Student: The target is a Rieske (2Fe-2S) protein from Planctomycetota: MAAVNLIEATAVPTGQAAEVVANGRIFAVFNVDGQFRVIDGICPHAGGPLGKGMLRGNIVTCPWHGWQFNVESGHHCLNQRLCQKTYDSRVENNQVVIDLE
The starting nanobody, numbered sequentially along its chain, is: QVQLQESGGGLVQAGGSLRLSCAASGRSISNYNMGWYRQAPGKERELVATILSDGIPEYADSVRGRFTIARDNAKNTVYLQMNSLNPEDTAVYYCNALLLYREGYTFYEYWGQGTQVTVSS

Tutor: The structures and binding effects we discuss may be plausible, but all are computed rather than measured.

Student: What does leucine in place of Phe107, in the binder's CDR3, do?

Tutor: The starting design has no reliable pose on the target, so what Phe107 touches is unknown. The mutation is predicted to weaken binding. The mutant cannot be placed with confidence either, leaving no contacts to explain the result, and the starting design remains the running best.

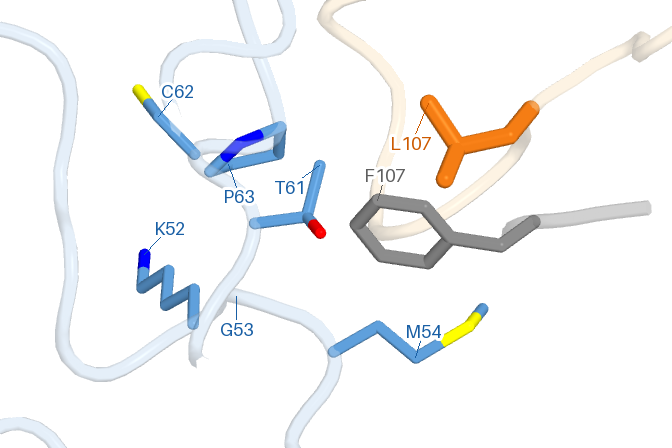
Leucine (orange) in place of the binder's Phe107 (gray), with target residues in blue, including Met54, Cys62 and Pro63. Here and below, any dashes link polar atoms that lie close in one sampled model; the text counts only contacts that most of the models share.

Student: And tyrosine in place of Phe107, which keeps the ring?

Tutor: This mutant also ranks lower, with its pose unresolved. Tyrosine adds only a hydroxyl, so perhaps this position prefers a wholly nonpolar ring, though there are no contacts to confirm that.

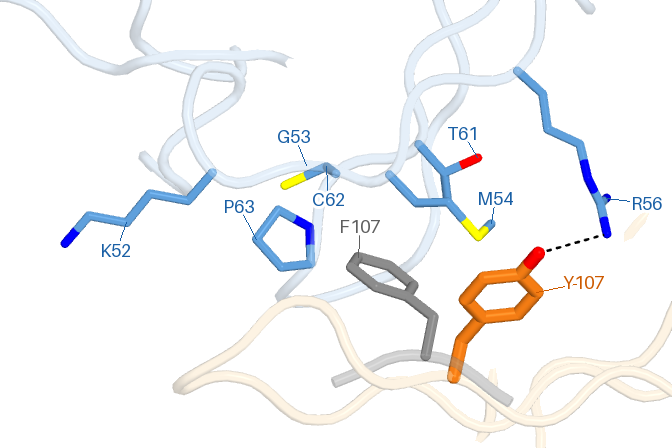
Tyrosine in place of Phe107, shown with the target's Met54, Arg56 and Pro63.

Student: Suppose tyrosine in place of Phe107 comes with threonine in place of Tyr105, also in CDR3.

Tutor: Neither original residue has known partners in the starting design. Predicted affinity falls, and no dependable pose emerges. Tyr107 is already unfavorable alone, so I cannot say what losing the ring at 105 contributes.

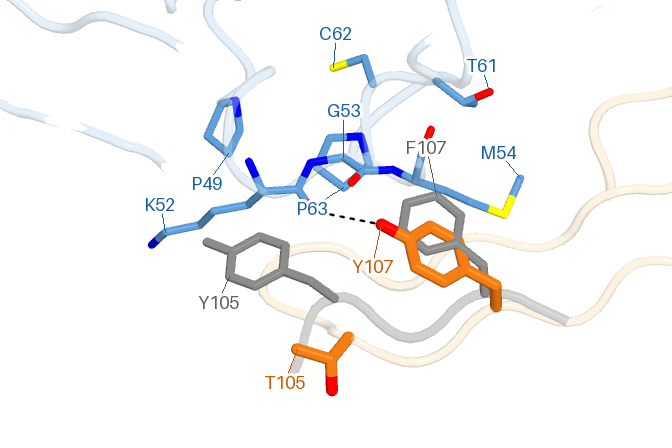
Threonine in place of Tyr105 and tyrosine in place of Phe107, with the target's Pro49, Lys52, Met54 and Pro63.

Student: What about phenylalanine in place of Leu52 in CDR2, with leucine in place of Phe107?

Tutor: Leu52's contacts are likewise unknown. The pair is expected to reduce affinity, and the binder's placement stays uncertain. Adding an aromatic ring in CDR2 apparently does not make up for removing one from CDR3.

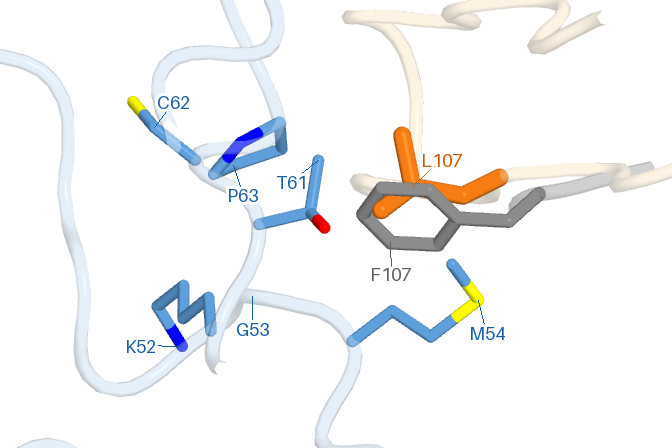
Leucine in place of Phe107, one of this mutant's two mutations, with the target's Gly53, Met54 and Pro63.

Student: How does CDR3 take tyrosine in place of Leu100 and aspartate in place of Glu109?

Tutor: I cannot assign partners to either original side chain. The mutant ranks lower than the running best and has no trustworthy pose. One mutation adds bulk and the other shortens an acidic side chain; either could be responsible.

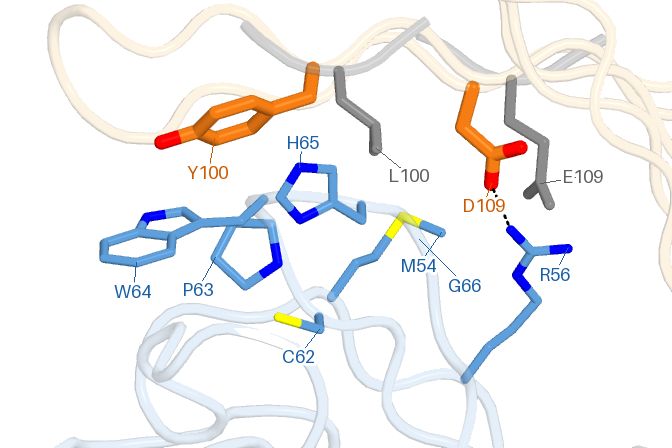
Tyrosine in place of Leu100 and aspartate in place of Glu109, with the target's Arg56, Pro63, Trp64 and His65.

Student: What happens with alanine in place of Leu52 and glutamate in place of Phe107?

Tutor: Predicted affinity falls, again without a clear binding geometry. Both mutations remove hydrophobic surface, and glutamate adds a charge that is costly to bury. Those are possible causes, but their effects cannot be separated.

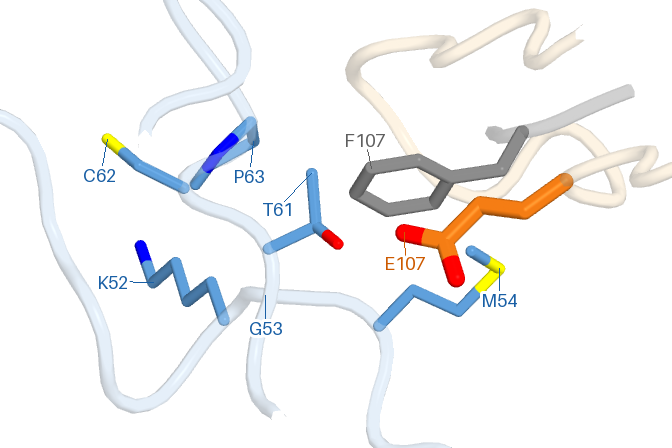
Glutamate in place of Phe107, shown with the target's Lys52, Met54 and Pro63.

Student: And serine in place of Glu58, alone in CDR2?

Tutor: What Glu58 meets in the starting design is uncertain. Serine is predicted to weaken binding, and the pose remains unsettled. The loss of negative charge or of reach might matter, but no contacts show which.

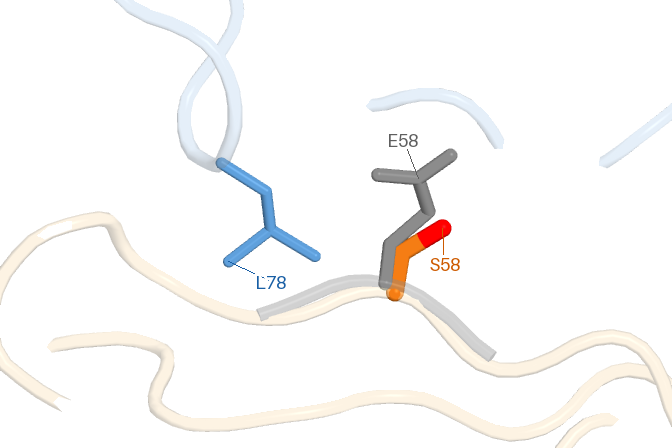
Serine in place of Glu58, shown with the target's Leu78.

Student: What does a larger ring do, with tryptophan in place of Phe107?

Tutor: It is expected to reduce affinity, and it yields no reliable pose. Leucine, tyrosine and tryptophan each rank below phenylalanine as single mutations, which suggests that size and shape matter here as well as hydrophobicity.

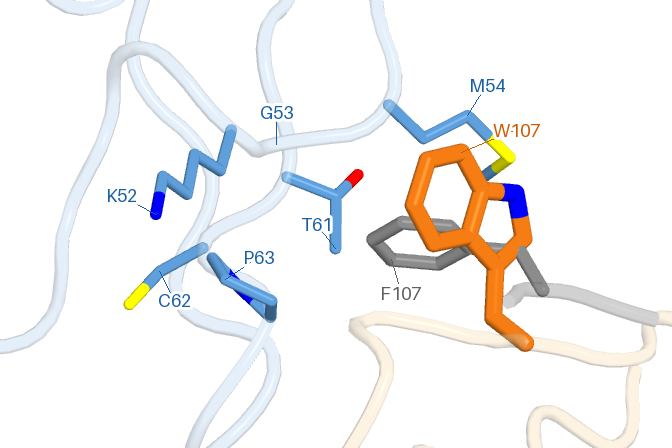
Tryptophan in place of Phe107, with the target's Met54, Thr61, Cys62 and Pro63.

Student: How about lysine in place of Tyr59 in CDR2, together with leucine in place of Phe107?

Tutor: Tyr59 has no contacts I can trust. This mutant ranks lower, with its placement still in doubt, so the starting design stays the running best. Since Leu107 is unfavorable by itself, the result says little about lysine.

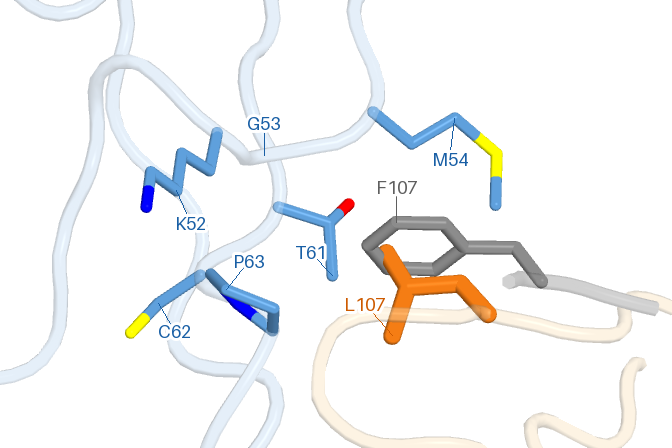
Leucine in place of Phe107 in this double mutant, with the target's Met54, Thr61 and Pro63.

Student: And glycine in place of Tyr59, with nothing else changed?

Tutor: Predicted affinity rises, and this mutant becomes the running best. The binder now has a credible pose, in which Gly59 just grazes the target's Leu78. So faint a contact hardly explains the gain. Removing a bulky ring or freeing the backbone may let neighboring residues settle against the target.

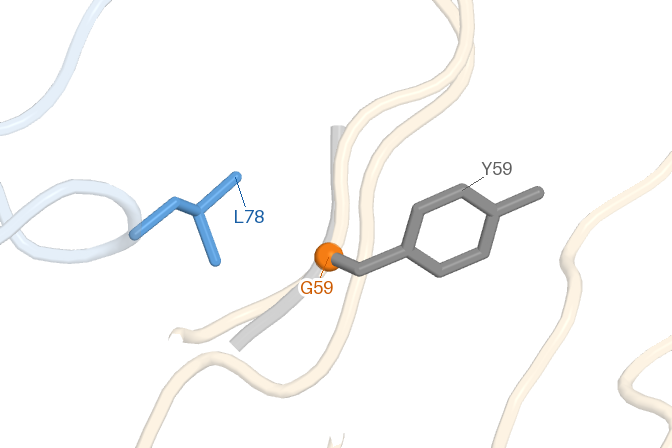
Glycine in place of Tyr59, shown with the target's Leu78.

Student: Keeping Gly59, what does glutamate in place of Leu52 do?

Tutor: In the running best, Leu52 only brushes the target's His65. Glutamate is predicted to strengthen binding and is carried forward. It makes light contact with the target's His45, His65 and Trp67. Elsewhere, the binder's Phe107 gains packing against the target's Cys62, while the binder's Asp61 loses its packing against the target's Gln80. A carboxylate may suit the ring NH groups of histidine and tryptophan better than leucine does, although no hydrogen bond from Glu52 is predicted.

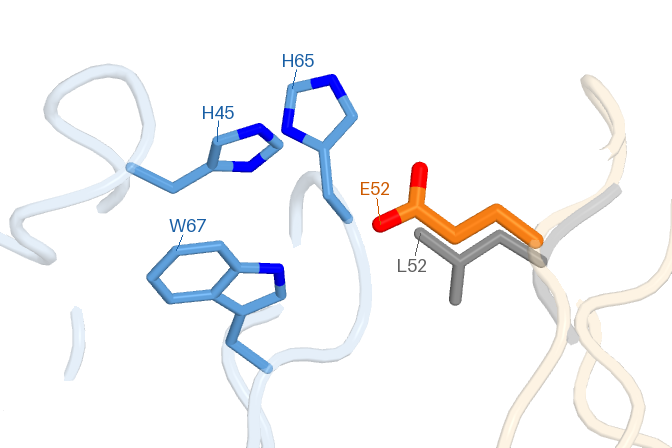
Glutamate in place of Leu52, with the target's His45, His65 and Trp67.

Student: What about alanine in place of Asn33 in CDR1 and isoleucine in place of Leu98 in CDR3?

Tutor: Asn33 hydrogen-bonds to the backbone of the target's His65, and Leu98 lightly touches the target's Met54 and Thr61. Predicted affinity falls sharply, so neither mutation is kept. The binder no longer has a dependable pose. Alanine cannot make that side-chain hydrogen bond, which is a plausible cause, but isoleucine's branching near the backbone could also disturb CDR3.

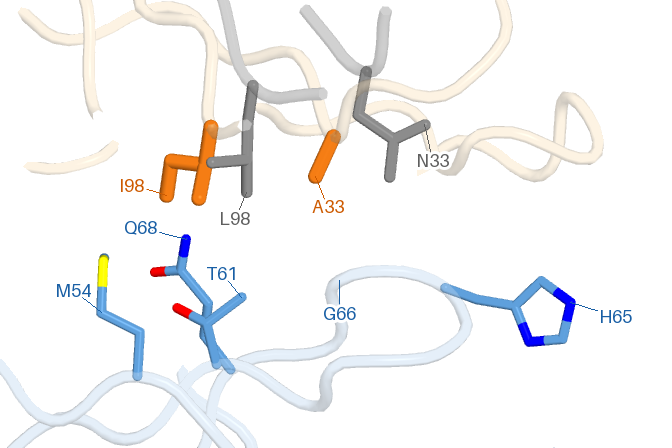
Alanine in place of Asn33 and isoleucine in place of Leu98, with the target's Met54, Thr61 and His65.

Student: And tyrosine in place of Leu100 with glutamate in place of Phe107?

Tutor: Leu100 rests against the target's Pro63 and His65, while Phe107 lies across the target's Gly53, Met54, Cys62 and Pro63. The mutant ranks far lower and is set aside. Its pose becomes uncertain. Glutamate probably suits that largely nonpolar patch poorly, and tyrosine may crowd the space leucine fills. Both also appear in earlier unfavorable pairs, but neither appears alone there.

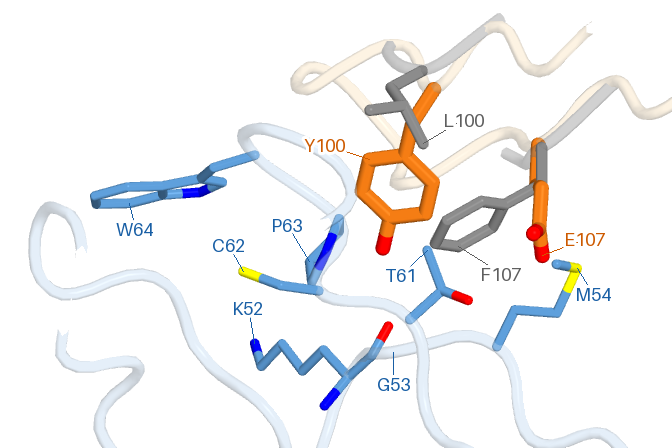
Tyrosine in place of Leu100 and glutamate in place of Phe107, laid onto the earlier design's pose, with the target's Met54, Cys62, Pro63 and Trp64.

Student: In CDR2, what comes of alanine in place of Pro57 and aspartate in place of Glu58?

Tutor: Pro57 has no lasting contact with the target, and Glu58 sits against the target's Leu78. The pair is expected to enhance affinity, and both join the running best. Ala57 has no steady partner either, and Asp58 still meets Leu78. Over in CDR3, Arg102 gains a hydrogen bond to the backbone of the target's Trp64. Removing proline's constraint, or shortening the acid while keeping its charge, may adjust how the binder sits, but neither mutation can take the credit alone.

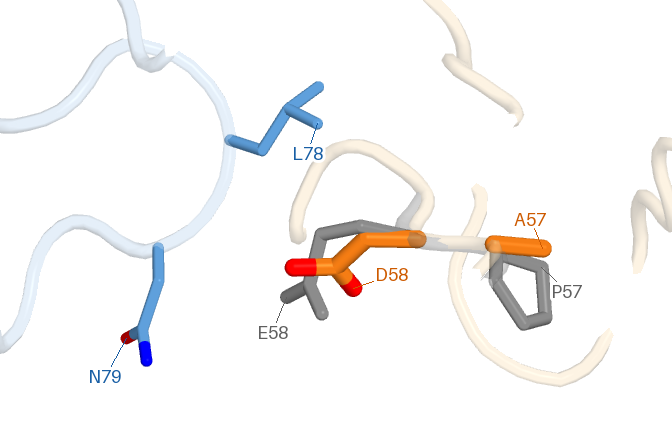
Alanine in place of Pro57 and aspartate in place of Glu58, with the target's Leu78 and Asn79.

Student: What does aspartate in place of Tyr101 do in CDR3?

Tutor: Tyr101 makes no consistent contact with the target. The mutation is predicted to weaken binding, so tyrosine stays. Asp101 also lacks a partner, and the binder's Leu100 actually gains packing against the target's Pro63, so the contacts do not explain the loss. Tyrosine may help support the loop's shape.

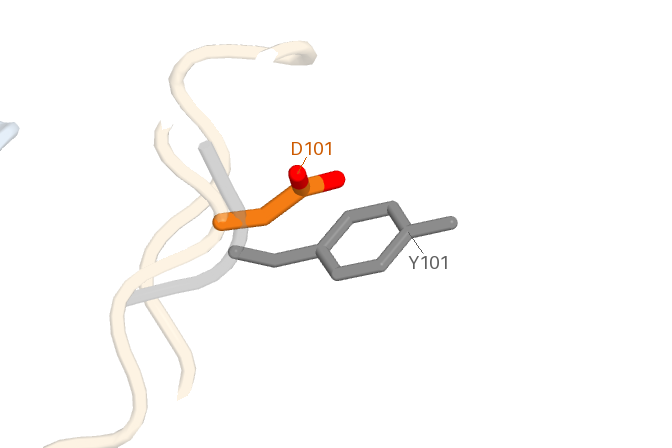
Aspartate in place of Tyr101, with no target residue near enough to draw.

Student: How about aspartate in place of Ser53 in CDR2 and glutamate in place of Tyr108 in CDR3?

Tutor: Neither original residue steadily engages the target. Predicted affinity is essentially unchanged, and the running best stays as it is. The new acids form no stable contacts either, so their charges are probably accommodated by solvent.

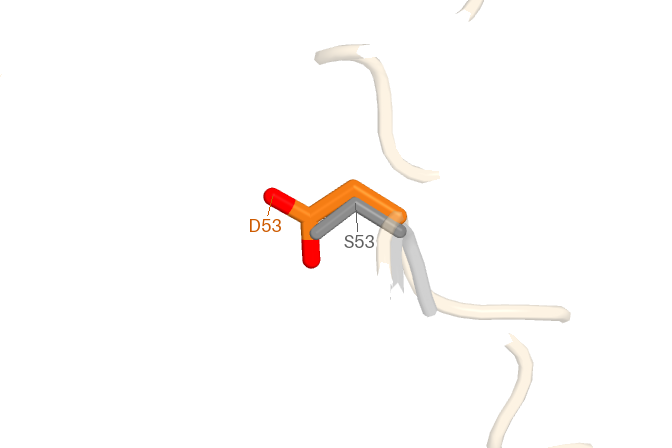
Aspartate in place of Ser53, with no target residue within drawing range.

Student: And isoleucine in place of Ser30, in CDR1?

Tutor: Ser30 has no regular partner on the target. The mutant ranks about the same and is not carried forward. Isoleucine finds no partner either, and extra hydrophobic surface presumably offers little with nothing to cover.

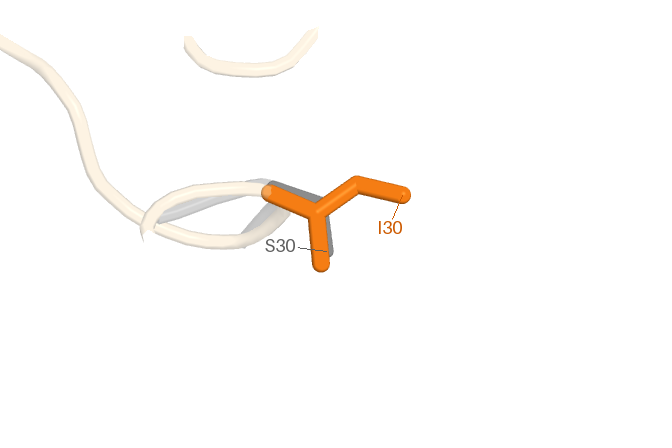
Isoleucine in place of Ser30, with no target residue close enough to show.

Student: What about aspartate in place of Ile56 in CDR2 and threonine in place of Gly104 in CDR3?

Tutor: Neither Ile56 nor Gly104 holds a contact with the target. Predicted affinity rises, making this mutant the running best. The new residues also lack steady contacts, so the interface offers no direct explanation. Aspartate might suit an exposed position, or threonine might restrain a flexible loop, but the gain belongs to the pair.

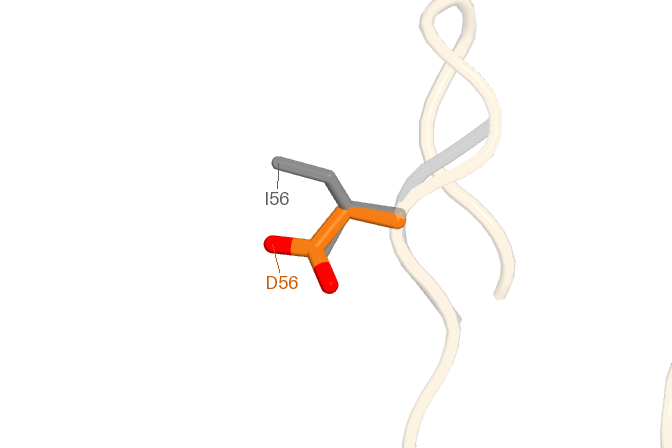
Aspartate in place of Ile56, with no target residue near enough to appear.

Student: Which design ranks highest overall?

Tutor: That one, and it ranks far higher than the start, with a confidently predicted interface. It has glutamate in place of Leu52, aspartate in place of Ile56, alanine in place of Pro57, aspartate in place of Glu58, glycine in place of Tyr59 and threonine in place of Gly104. Its sequence is: QVQLQESGGGLVQAGGSLRLSCAASGRSISNYNMGWYRQAPGKERELVATIESDGDADGADSVRGRFTIARDNAKNTVYLQMNSLNPEDTAVYYCNALLLYRETYTFYEYWGQGTQVTVSS

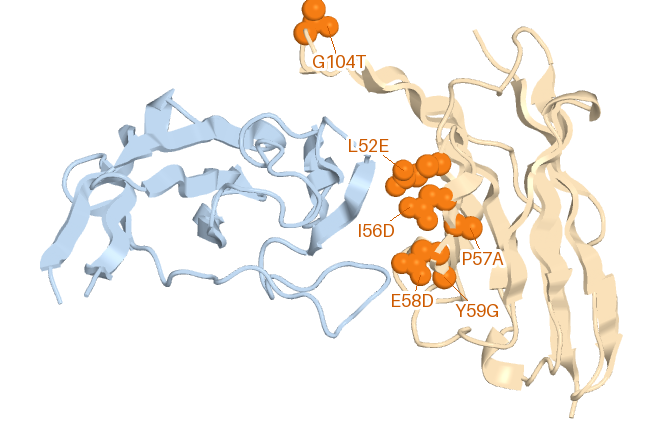
The whole final complex, with the target in pale blue, the binder in pale orange and the side chains that differ from the start as orange spheres.

Student: So what does this target want from a binder?

Tutor: The predictions favor aromatic and nonpolar CDR3 side chains around the target's Pro63. Phe107 covers the target's Gly53, Met54, Thr61, Cys62 and Pro63, and every mutant that replaces it ranks lower. Tyr105 lies against the target's Pro49, Lys52 and Pro63, and Leu100 against its His65.

Polar binder residues supply hydrogen bonds: Asn33 to the backbone of the target's His65, Arg102 to His65 and the backbone of Trp64, and framework Tyr37 to the target's Gln68. A second patch centers on the target's Leu78, which is met by the binder's Leu47, Thr50 and Asp58, while the binder's Asp61 bonds to the target backbone at Leu78 and Gln80. Many of these roles rest on the modelled structure alone, with no mutation to isolate them.

In CDR2, the predictions favor glycine at 59, glutamate at 52, and Ala57 together with Asp58. They also favor Asp56 paired with Thr104 in CDR3. They disfavor resizing Phe107 or making it polar, serine at 58 in the starting design, and aspartate at 101, even though that position has no steady target contact. Above all, they argue against the paired mutations that disturb Asn33 with Leu98, or Leu100 with Phe107, which bring the largest predicted losses.